The target is ribosome assembly factor mrt4 from Eimeriorina.

Target sequence: MAPSKRAKVVSLTKTKKQKTGNRSSASQAKNLLIDGVRQMAEEEGMHIYVIEVHNQKNSLFKLARDALKPGKLFFGKNKVLQVALGSQPSTECLDNVYKLSKMLKGERGILITKHDLPEVKKLLAQVTADEYAKAGFLATKTIMLEPGFDALERFPHSMEPRLRSLGLPTQLQNGKINLLGKHTVCTEGSALSVEQAQILKHLDVKMARFSLSVVGHWHNGMVEAL

Starting minibinder sequence: DKVYALNLGFRLLTNLLDEGKANPDFDEARFDRLVIRFFDELLSGTLSDSDIEEFGRKFSELMPEEYKEEAREDFIEQAREALEDAN

The predicted pose of the binder on its target:
Amino acid sequence: MAPSKRAKVVSLTKTKKQKTGNRSSASQAKNLLIDGVRQMAEEEGMHIYVIEVHNQKNSLFKLARDALKPGKLFFGKNKVLQVALGSQPSTECLDNVYKLSKMLKGERGILITKHDLPEVKKLLAQVTADEYAKAGFLATKTIMLEPGFDALERFPHSMEPRLRSLGLPTQLQNGKINLLGKHTVCTEGSALSVEQAQILKHLDVKMARFSLSVVGHWHNGMVEAL
Amino acid sequence: DKVYALNLGFRLLTNLLDEGKANPDFDEARFDRLVIRFFDELLSGTLSDSDIEEFGRKFSELMPEEYKEEAREDFIEQAREALEDAN
């Protein structure tokens, strides 16, 4: 394989500080990551996938990494991964891989493995779990709390200031948390606020689901959007 | 795996940067200095568990108040994973 495609890769640390900035530990770490990803991607027989994470949770992501071994799952700064693969025909490290690199948006990363698409889908399906929704998530159901002491009985009295700061109409009465009025925590179809997401987390309501999906596939110069 | 450790480090710090920039008073210069120091210690093999906790505290100070505790806990967890992968 001719290395000519790597000769035009642009450094993400760029501009007026390239010589000095590229010698910082962060710049050196970035270059090591870029070179390592290219070396792995250029090994014979490799498939490269773009993977999207839904409702990210770090502990579950680690399980996904373990389940995909010996494949290598890279999630990080999308710009660095795009530099590694190349974002244009003139900068790509492998034929047509720039088309895959353009799919690296949002909560996406790359998987480099010898496994074909059906096997990757099977492995990713093994790592799913219910997870807490974050701000901006469209609520899947309406959750309402009835007034009184029962709604918040699970909480120690020391939690009342926190719950009140999140918008719950609460008061301490006889060392217990009283909900003074009916409160809608979230409404089905509406995006969660930061406060609403935090209330749901305190209530241990897991409305989202952690999962990984394949967005794109590169193998032997062929690119497929999924 | 050292490449994995670097990838985990960059993901962690990119997420923190994005959350920090939501704060109009975000001290990006201080964030950048912490990033450089974190990678210096990670790459040199001098990063200890107590250093990870101190970095977690310092990075969290740059976050919006509602995310400080989560940011600190997530940093410590992921930085420990990165250290394991580096060695």
């Amino acid at each position: 394989m001719a290395p000519s495609k790597r000769a035009k890769v642009v450094s993400l640390t760029k501009t007026k500080k390239q010589k000095t900035g590229n010698r910082s530990s962060a710049s050196q770490a970035k270059n090591l990551l870029i070179d390592g990803v290219r070396q792995m991607a250029e090994e014979e027989g490799m498939h490269i996938y773009v993977i999207e994470v839904h409702n990210q949770k770090n502990s579950l992501f680690k399980l996904a990494r373990d389940a995909l071994k010996p494949g290598k799952l890279f999630f990080g700064k999308n710009k660095v991964l795009q530099v590694a693969l190349g974002s244009q025909p003139s900068t790509e490290c492998l034929d047509n891989v720039y088309k895959l690199s353009k799919m690296l948006k949002g909560e996406r990363g790359i998987l480099i493995t010898k496994h074909d698409l059906p096997e990757v889908k099977k492995l990713l399906a093994q790592v799913t779990a219910d997870e807490y929704a974050k701000a901006g998530f469209l609520a899947t159901k309406t959750i309402m709390l009835e007034p009184g002491f029962d709604a918040l009985e699970r909480f120690p009295h020391s939690m009342e200031p926190r719950l009140r700061s999140l918008g719950l109409p609460t008061q301490l009465q006889n060392g217990k948390i009283n909900l003074l009025g009916k409160h809608t925590v979230c409404t089905e179809g509406s995006a969660l606020s930061v406060e609403q997401a935090q209330i749901l987390k305190h209530l241990d309501v897991k409305m989202a689901r952690f999962s990984l999906s394949v967005v794109g596939h590169w193998h032997n110069g062929m690119v497929e959007a999924l | 795996d050292k490449v994995y450790a670097l990838n985990l480090g960059f993901r962690l710090l990119t997420n923190l940067l994005d959350e920090g920039k939501a704060n109009p008073d975000f001290d990006e210069a201080r964030f950048d200095r912490l990033v450089i120091r974190f990678f210096d210690e990670l790459l040199s093999g001098t990063l200890s568990d107590s250093d990870i906790e101190e970095f977690g505290r310092k990075f969290s100070e740059l976050m919006p108040e509602e995310y400080k505790e989560e940011a600190r806990e997530d940093f410590i967890e992921q930085a420990r994973e990165a250290l394991e992968d580096a060695n």

Every structure and binding effect described here is a computational prediction, not a measurement.

Is the R11N variant predicted to be a weaker or stronger partner for the target? Weaker, it appears. In the starting design, our first reference, Arg11 on the binder's first helix lies against target Phe75 and Gly76. The shorter asparagine may cover less of that surface, though the variant has no reliable pose to confirm this.

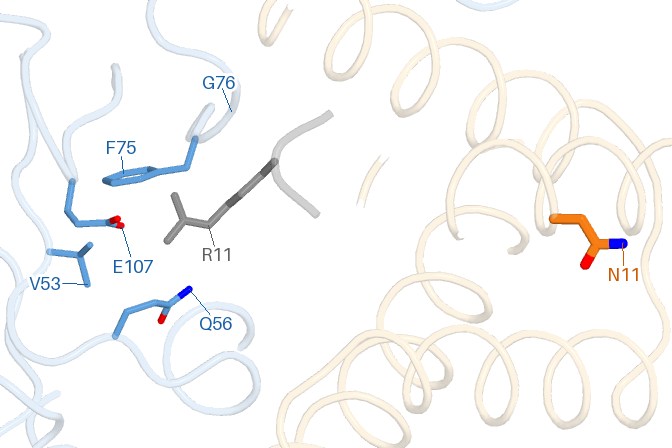
R11N laid onto the earlier pose, with the old side chain gray, the new one orange, and target residues, including Phe75 and Gly76, blue. These views use one predicted model apiece and draw its polar contacts as dashes; the text counts only contacts that most of the models share.

If we make V3F, do we lose predicted affinity? Yes, it falls. Binder Val3, early in helix 1, fits against target Gly36, Met40 and Phe74. The variant cannot be placed with confidence, but a plausible reading is that phenylalanine is too bulky for this hydrophobic spot.

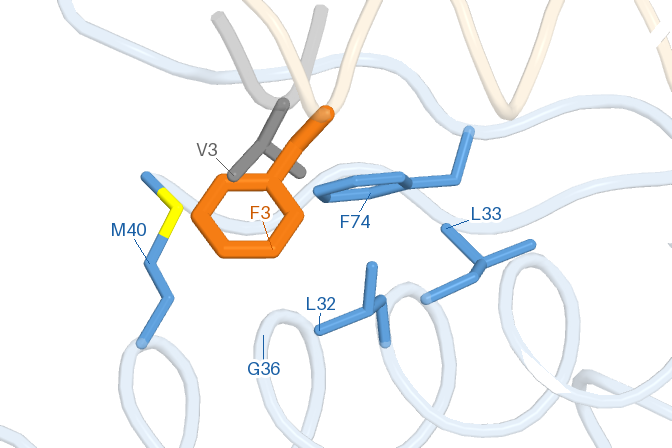
V3F beside target Gly36, Met40 and Phe74.

Is the computed effect of F10Q on affinity positive, negative or null? Negative. Phe10 on binder helix 1 rests on target Ala29, Lys30 and Leu33. Where glutamine would sit is uncertain, but its polar amide is probably a poor substitute for a ring on this largely nonpolar surface.

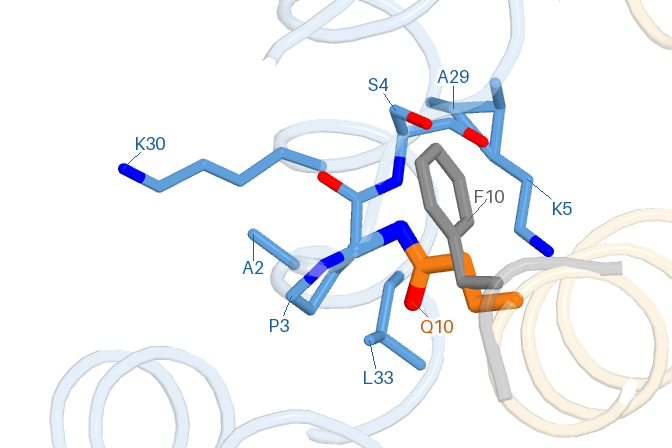
F10Q with target Ala29, Lys30, Leu33 and the stretch from Ala2 to Lys5.

Does I36E rank as better, worse or a tie in predicted binding? Better, by a wide margin. Ile36 on binder helix 2 offers only a backbone hydrogen bond to target Ser25. Glutamate lies against target Ser24 and hydrogen bonds to both that residue and the backbone of Ser25.

A target helix begins here, and the exposed backbone NH groups at a helix's start generally welcome a negative charge, which may explain the gain. I36E becomes the reference.

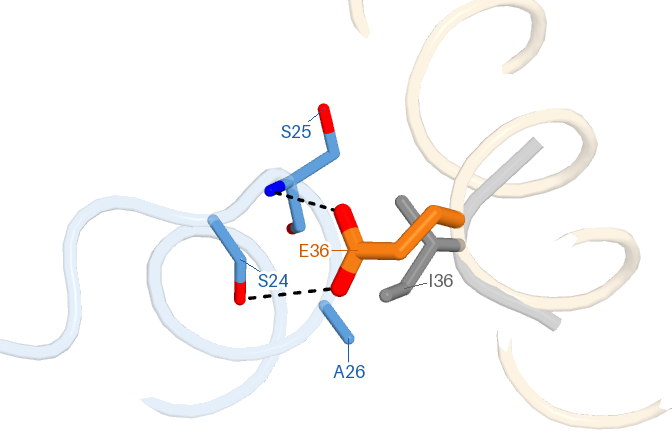
I36E next to target Ser24, Ser25 and Ala26.

Is R11N+D85E likely to gain or lose affinity? It is predicted to gain, and both mutations are carried forward. Binder Asn11 gives up arginine's contact with target Gly76 but stays against Phe75 and hydrogen bonds to its backbone. Position 85, on binder helix 4, has no steady contact on either side of this comparison. Elsewhere, target Leu33 trades binder Val3 for Leu6, and binder Tyr67 meets target Val194.

Since R11N alone hurt the starting design, its effect may depend on Glu36, Glu85 or both. Neither new mutation can take sole credit.

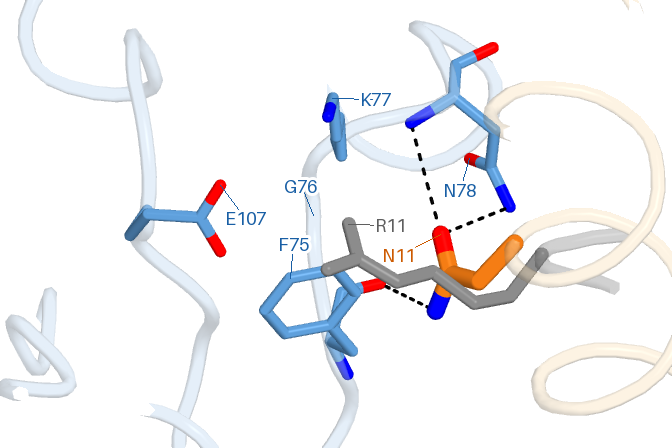
R11N near target Phe75, Gly76 and Lys77.

Is A22K+D40A predicted to strengthen or weaken binding? To weaken it greatly, leaving no trustworthy pose. On binder helix 2, alanine cannot make Asp40's side-chain hydrogen bond to target Ser25. Ala22, on helix 1, has no lasting target contact to lose. This pair alone cannot tell us which mutation does the damage.

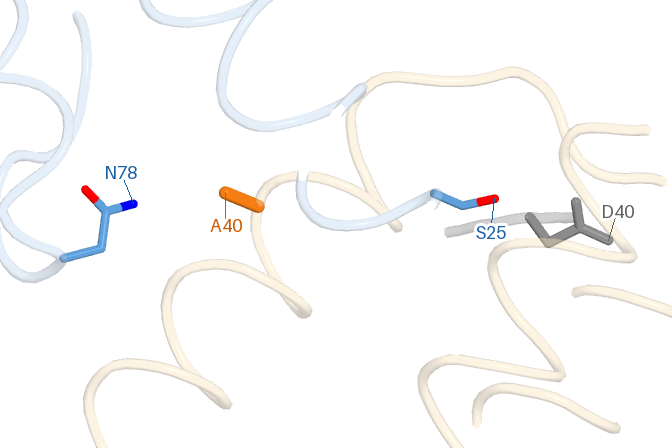
D40A laid onto the earlier pose, with target Ser25 and Asn78.

Does D40A+F55L make a weaker or stronger partner in the model? Apparently neither, so the reference stays. Binder Ala40 only grazes target Ser25, and position 55 on helix 3 makes no steady contact as either residue. Meanwhile, binder Leu8 picks up target Phe75, and binder Phe10 reaches target Val80. The Asp40 hydrogen bond looks dispensable, which points to Lys22, or its pairing with Ala40, as the previous variant's problem.

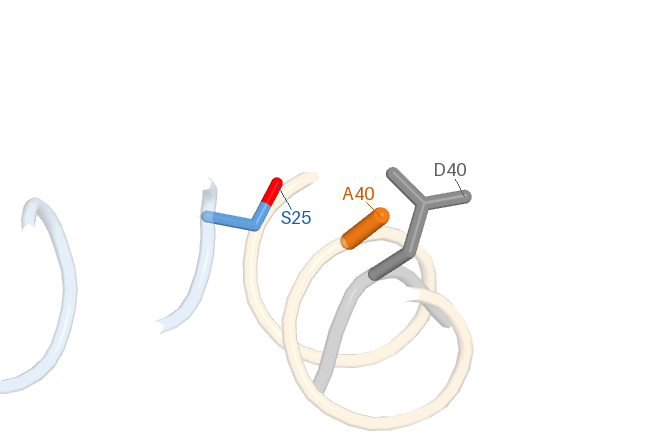
D40A beside target Ser25.

If we make F10Q+N15S, do we lose modelled affinity? Yes, a great deal. In the reference, these helix 1 residues engage separate patches: Phe10 touches target Ala29 and Lys30, and Asn15 hydrogen bonds to target Lys77. The variant docks differently, with Gln10 at target Val9, Val10 and Leu12, and Ser15 bonded to target Asn58. Losing the ring probably contributes, given the result for F10Q alone.

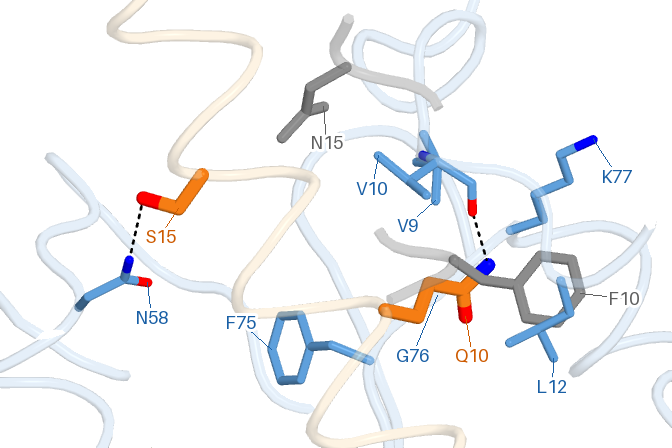
F10Q+N15S with target Val9, Val10, Leu12, Asn58 and Lys77.

Is the predicted effect of F55L alone positive, negative or null? Null, and it is not kept. Neither side chain at this helix 3 position consistently touches the target, so the interface seems indifferent to the swap, although binder Val3 does gain a contact with target Leu33.

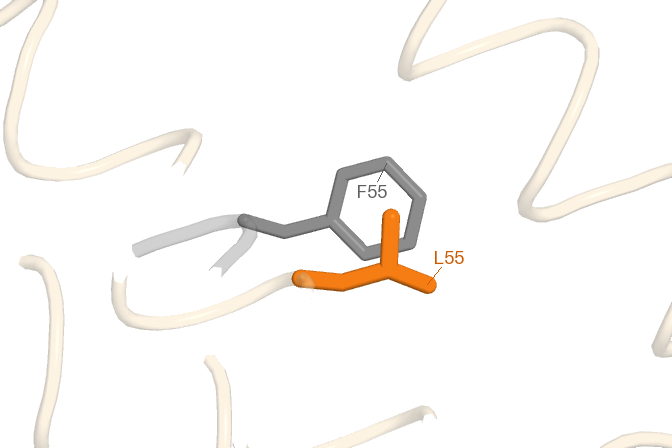
F55L, with no target residue close enough to draw.

Which describes the predicted binding of D40N+E66K: better, worse or a tie? Better, making it the new reference. Binder Asn40 keeps the hydrogen bond to target Ser25 without carrying a charge. On binder helix 4, Glu66 brushes target Val194 and Gln198, whereas Lys66 brushes Val194 and Glu195. Binder Leu8 also settles against target Phe75.

A positive charge near target Glu195 could help, but the contact is marginal, and neither mutation is tested alone.

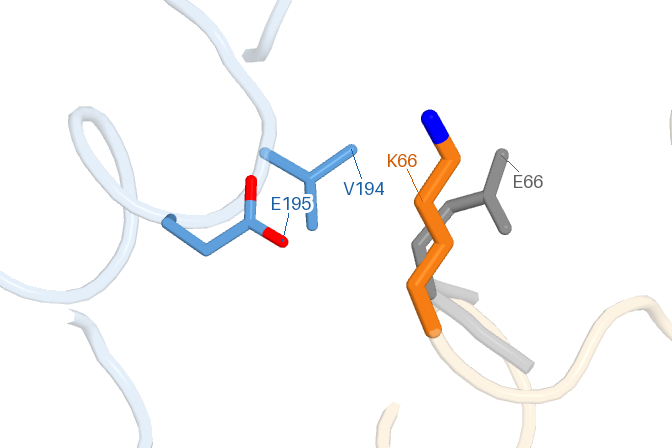
E66K near target Val194 and Glu195.

Should we expect V3N+N7L to gain or lose affinity? Expect a large loss. Binder Asn3 leaves valine's hydrophobic partners, target Met40 and Phe74, and only skims Gly36 and Gln39. Also on helix 1, Leu7 still meets target Leu33 and Phe74, but cannot reproduce Asn7's hydrogen bond to the Phe75 backbone.

The pose shifts, and new hydrogen bonds from binder Tyr4 and Asn11 to the target backbone do not compensate. Both swaps look mismatched: one puts a polar group at a greasy patch, and the other removes a polar group that had a partner.

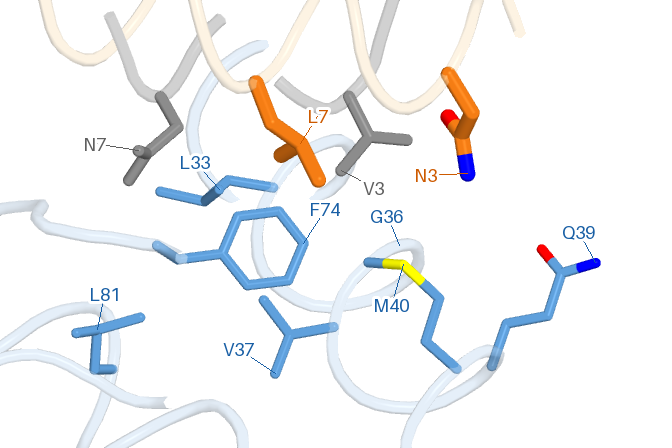
V3N+N7L among target Leu33, Gly36, Gln39, Met40 and Phe74.

Is E36D predicted to strengthen or weaken binding? Neither; it stays about the same, and the reference keeps Glu36. The shorter aspartate loses contact with target Ser24 but retains the hydrogen bonds to the backbone of Ser25 and Ala26. This suggests that a carboxylate at the start of the target helix matters more than side-chain length.

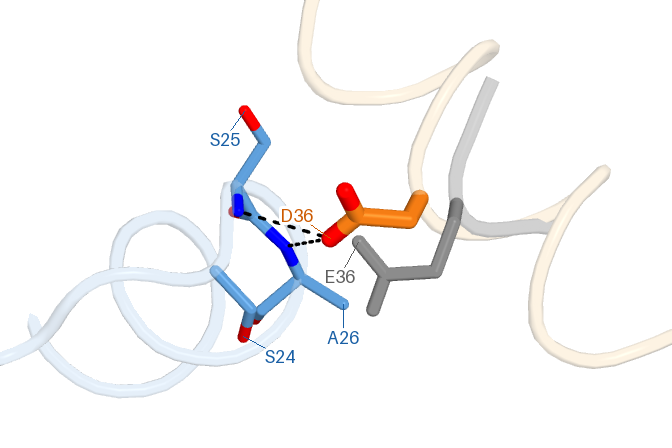
E36D next to target Ser24, Ser25 and Ala26.

Is F39D+Q78E a weaker or stronger partner by prediction? Far weaker, it appears. Phe39 on binder helix 2 covers target Ser25, Ala26 and Ala29, while Gln78 on helix 4 hydrogen bonds to target Asn58. The variant adopts another pose, in which Asp39 bonds to target Asn58 and Ser59, and Glu78 has no steady partner. A small charged group probably cannot replace the ring's broad contact, though either mutation could drive the loss.

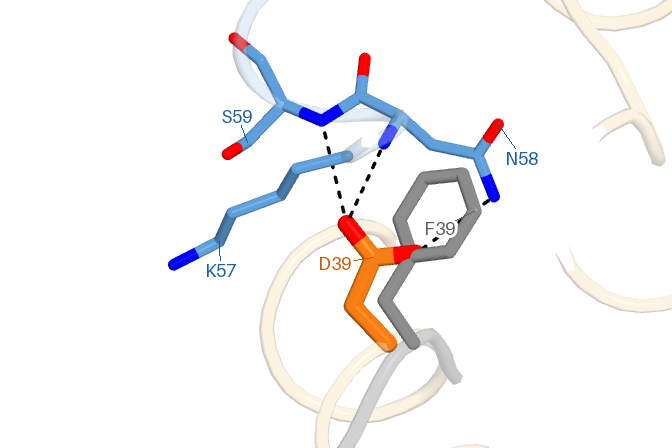
F39D with target Lys57, Asn58 and Ser59, the old binder laid onto the new pose.

Does making L6T cost us predicted affinity? Yes, it drops. Leu6 on binder helix 1 spans target Ala29, Leu32 and Leu33, but threonine reaches only Ala29. Nearby contacts rearrange too, with binder Val3 losing target Met40 and gaining Leu33. The two target leucines seem to need a longer, more hydrophobic partner than threonine.

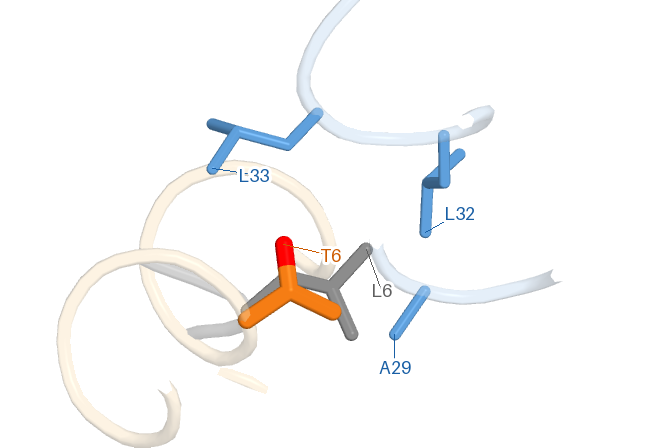
L6T facing target Ala29, Leu32 and Leu33.

Is the modelled effect of L8E+F10Q on affinity positive, negative or null? Strongly negative. On binder helix 1, Glu8 exchanges leucine's contact with target Phe75 for a salt bridge to Arg65. Gln10 only grazes target Ala29, Lys30 and Leu33, where phenylalanine sat snugly, and the pose shifts. Every variant containing F10Q has lost ground, so the missing ring is a likely cause, while the effect of Glu8 itself is unresolved.

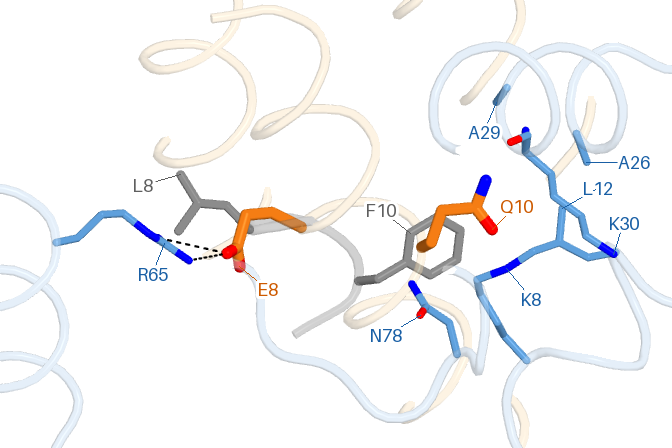
L8E+F10Q with target Ala26, Ala29, Lys30, Arg65 and Asn78.

Does E77Q+E85Y come out better, worse or tied in predicted binding? Worse. Both positions lie on binder helix 4. In the current reference, Glu85 forms a salt bridge with target Arg65, whereas tyrosine makes only glancing contact with Arg65 and Asp66. Position 77 goes from no steady contact to brushing target Ser59. Binder Tyr4, Asn7 and Leu8 also stop packing against target Phe75, so the cost may extend beyond the lost charge pair.

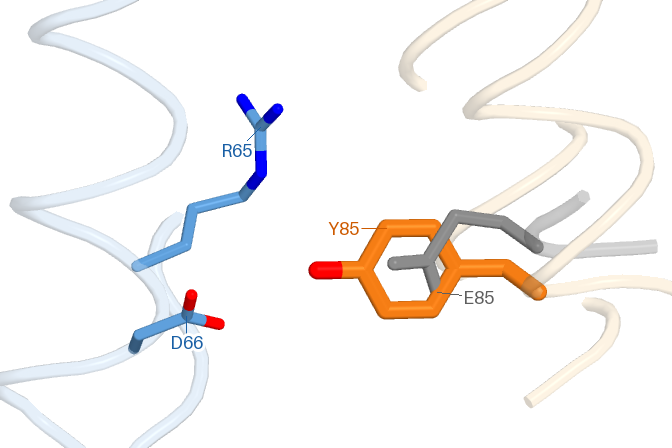
E85Y beside target Arg65 and Asp66.

The best design overall carries R11N+I36E+D40N+E66K+D85E. It has a confidently modelled interface and is predicted to bind far better than the start.

Final sequence: DKVYALNLGFNLLTNLLDEGKANPDFDEARFDRLVERFFNELLSGTLSDSDIEEFGRKFSELMPEKYKEEAREDFIEQAREALEEAN

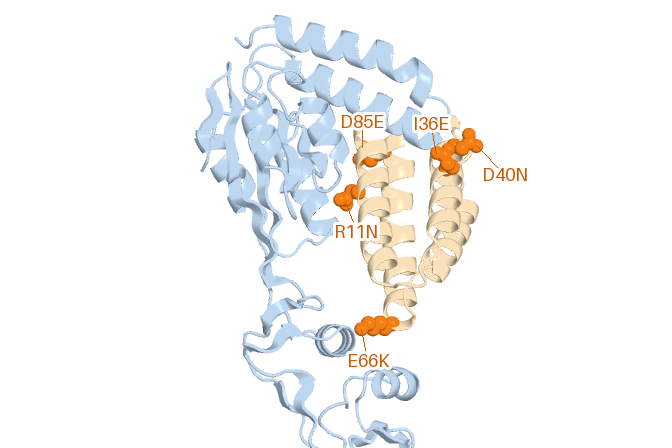
The final complex, with the target pale blue, the binder pale orange, and side chains that differ from the start as orange spheres.

So what does this target want from a binder? The predictions favor a hydrophobic face against the target helix running through Ala29, Leu33 and Met40. On the binder, that means a compact Val3, a full-length Leu6 and an aromatic Phe10. Paired mutations also suggest keeping the Phe39 ring, along with Asn7 for its hydrogen bond to the target's Phe75 backbone.

Around that face, the clearest preference is for an acid, glutamate or aspartate, at binder position 36 to meet the backbone of target Ser25 and Ala26. With less certainty, the predictions favor binder Glu85 near target Arg65, Asn40 together with Lys66, and Asn11 when Glu36 and Glu85 are present. They argue against a bulky ring at position 3, polar replacements on the hydrophobic face and, tentatively, lysine at position 22.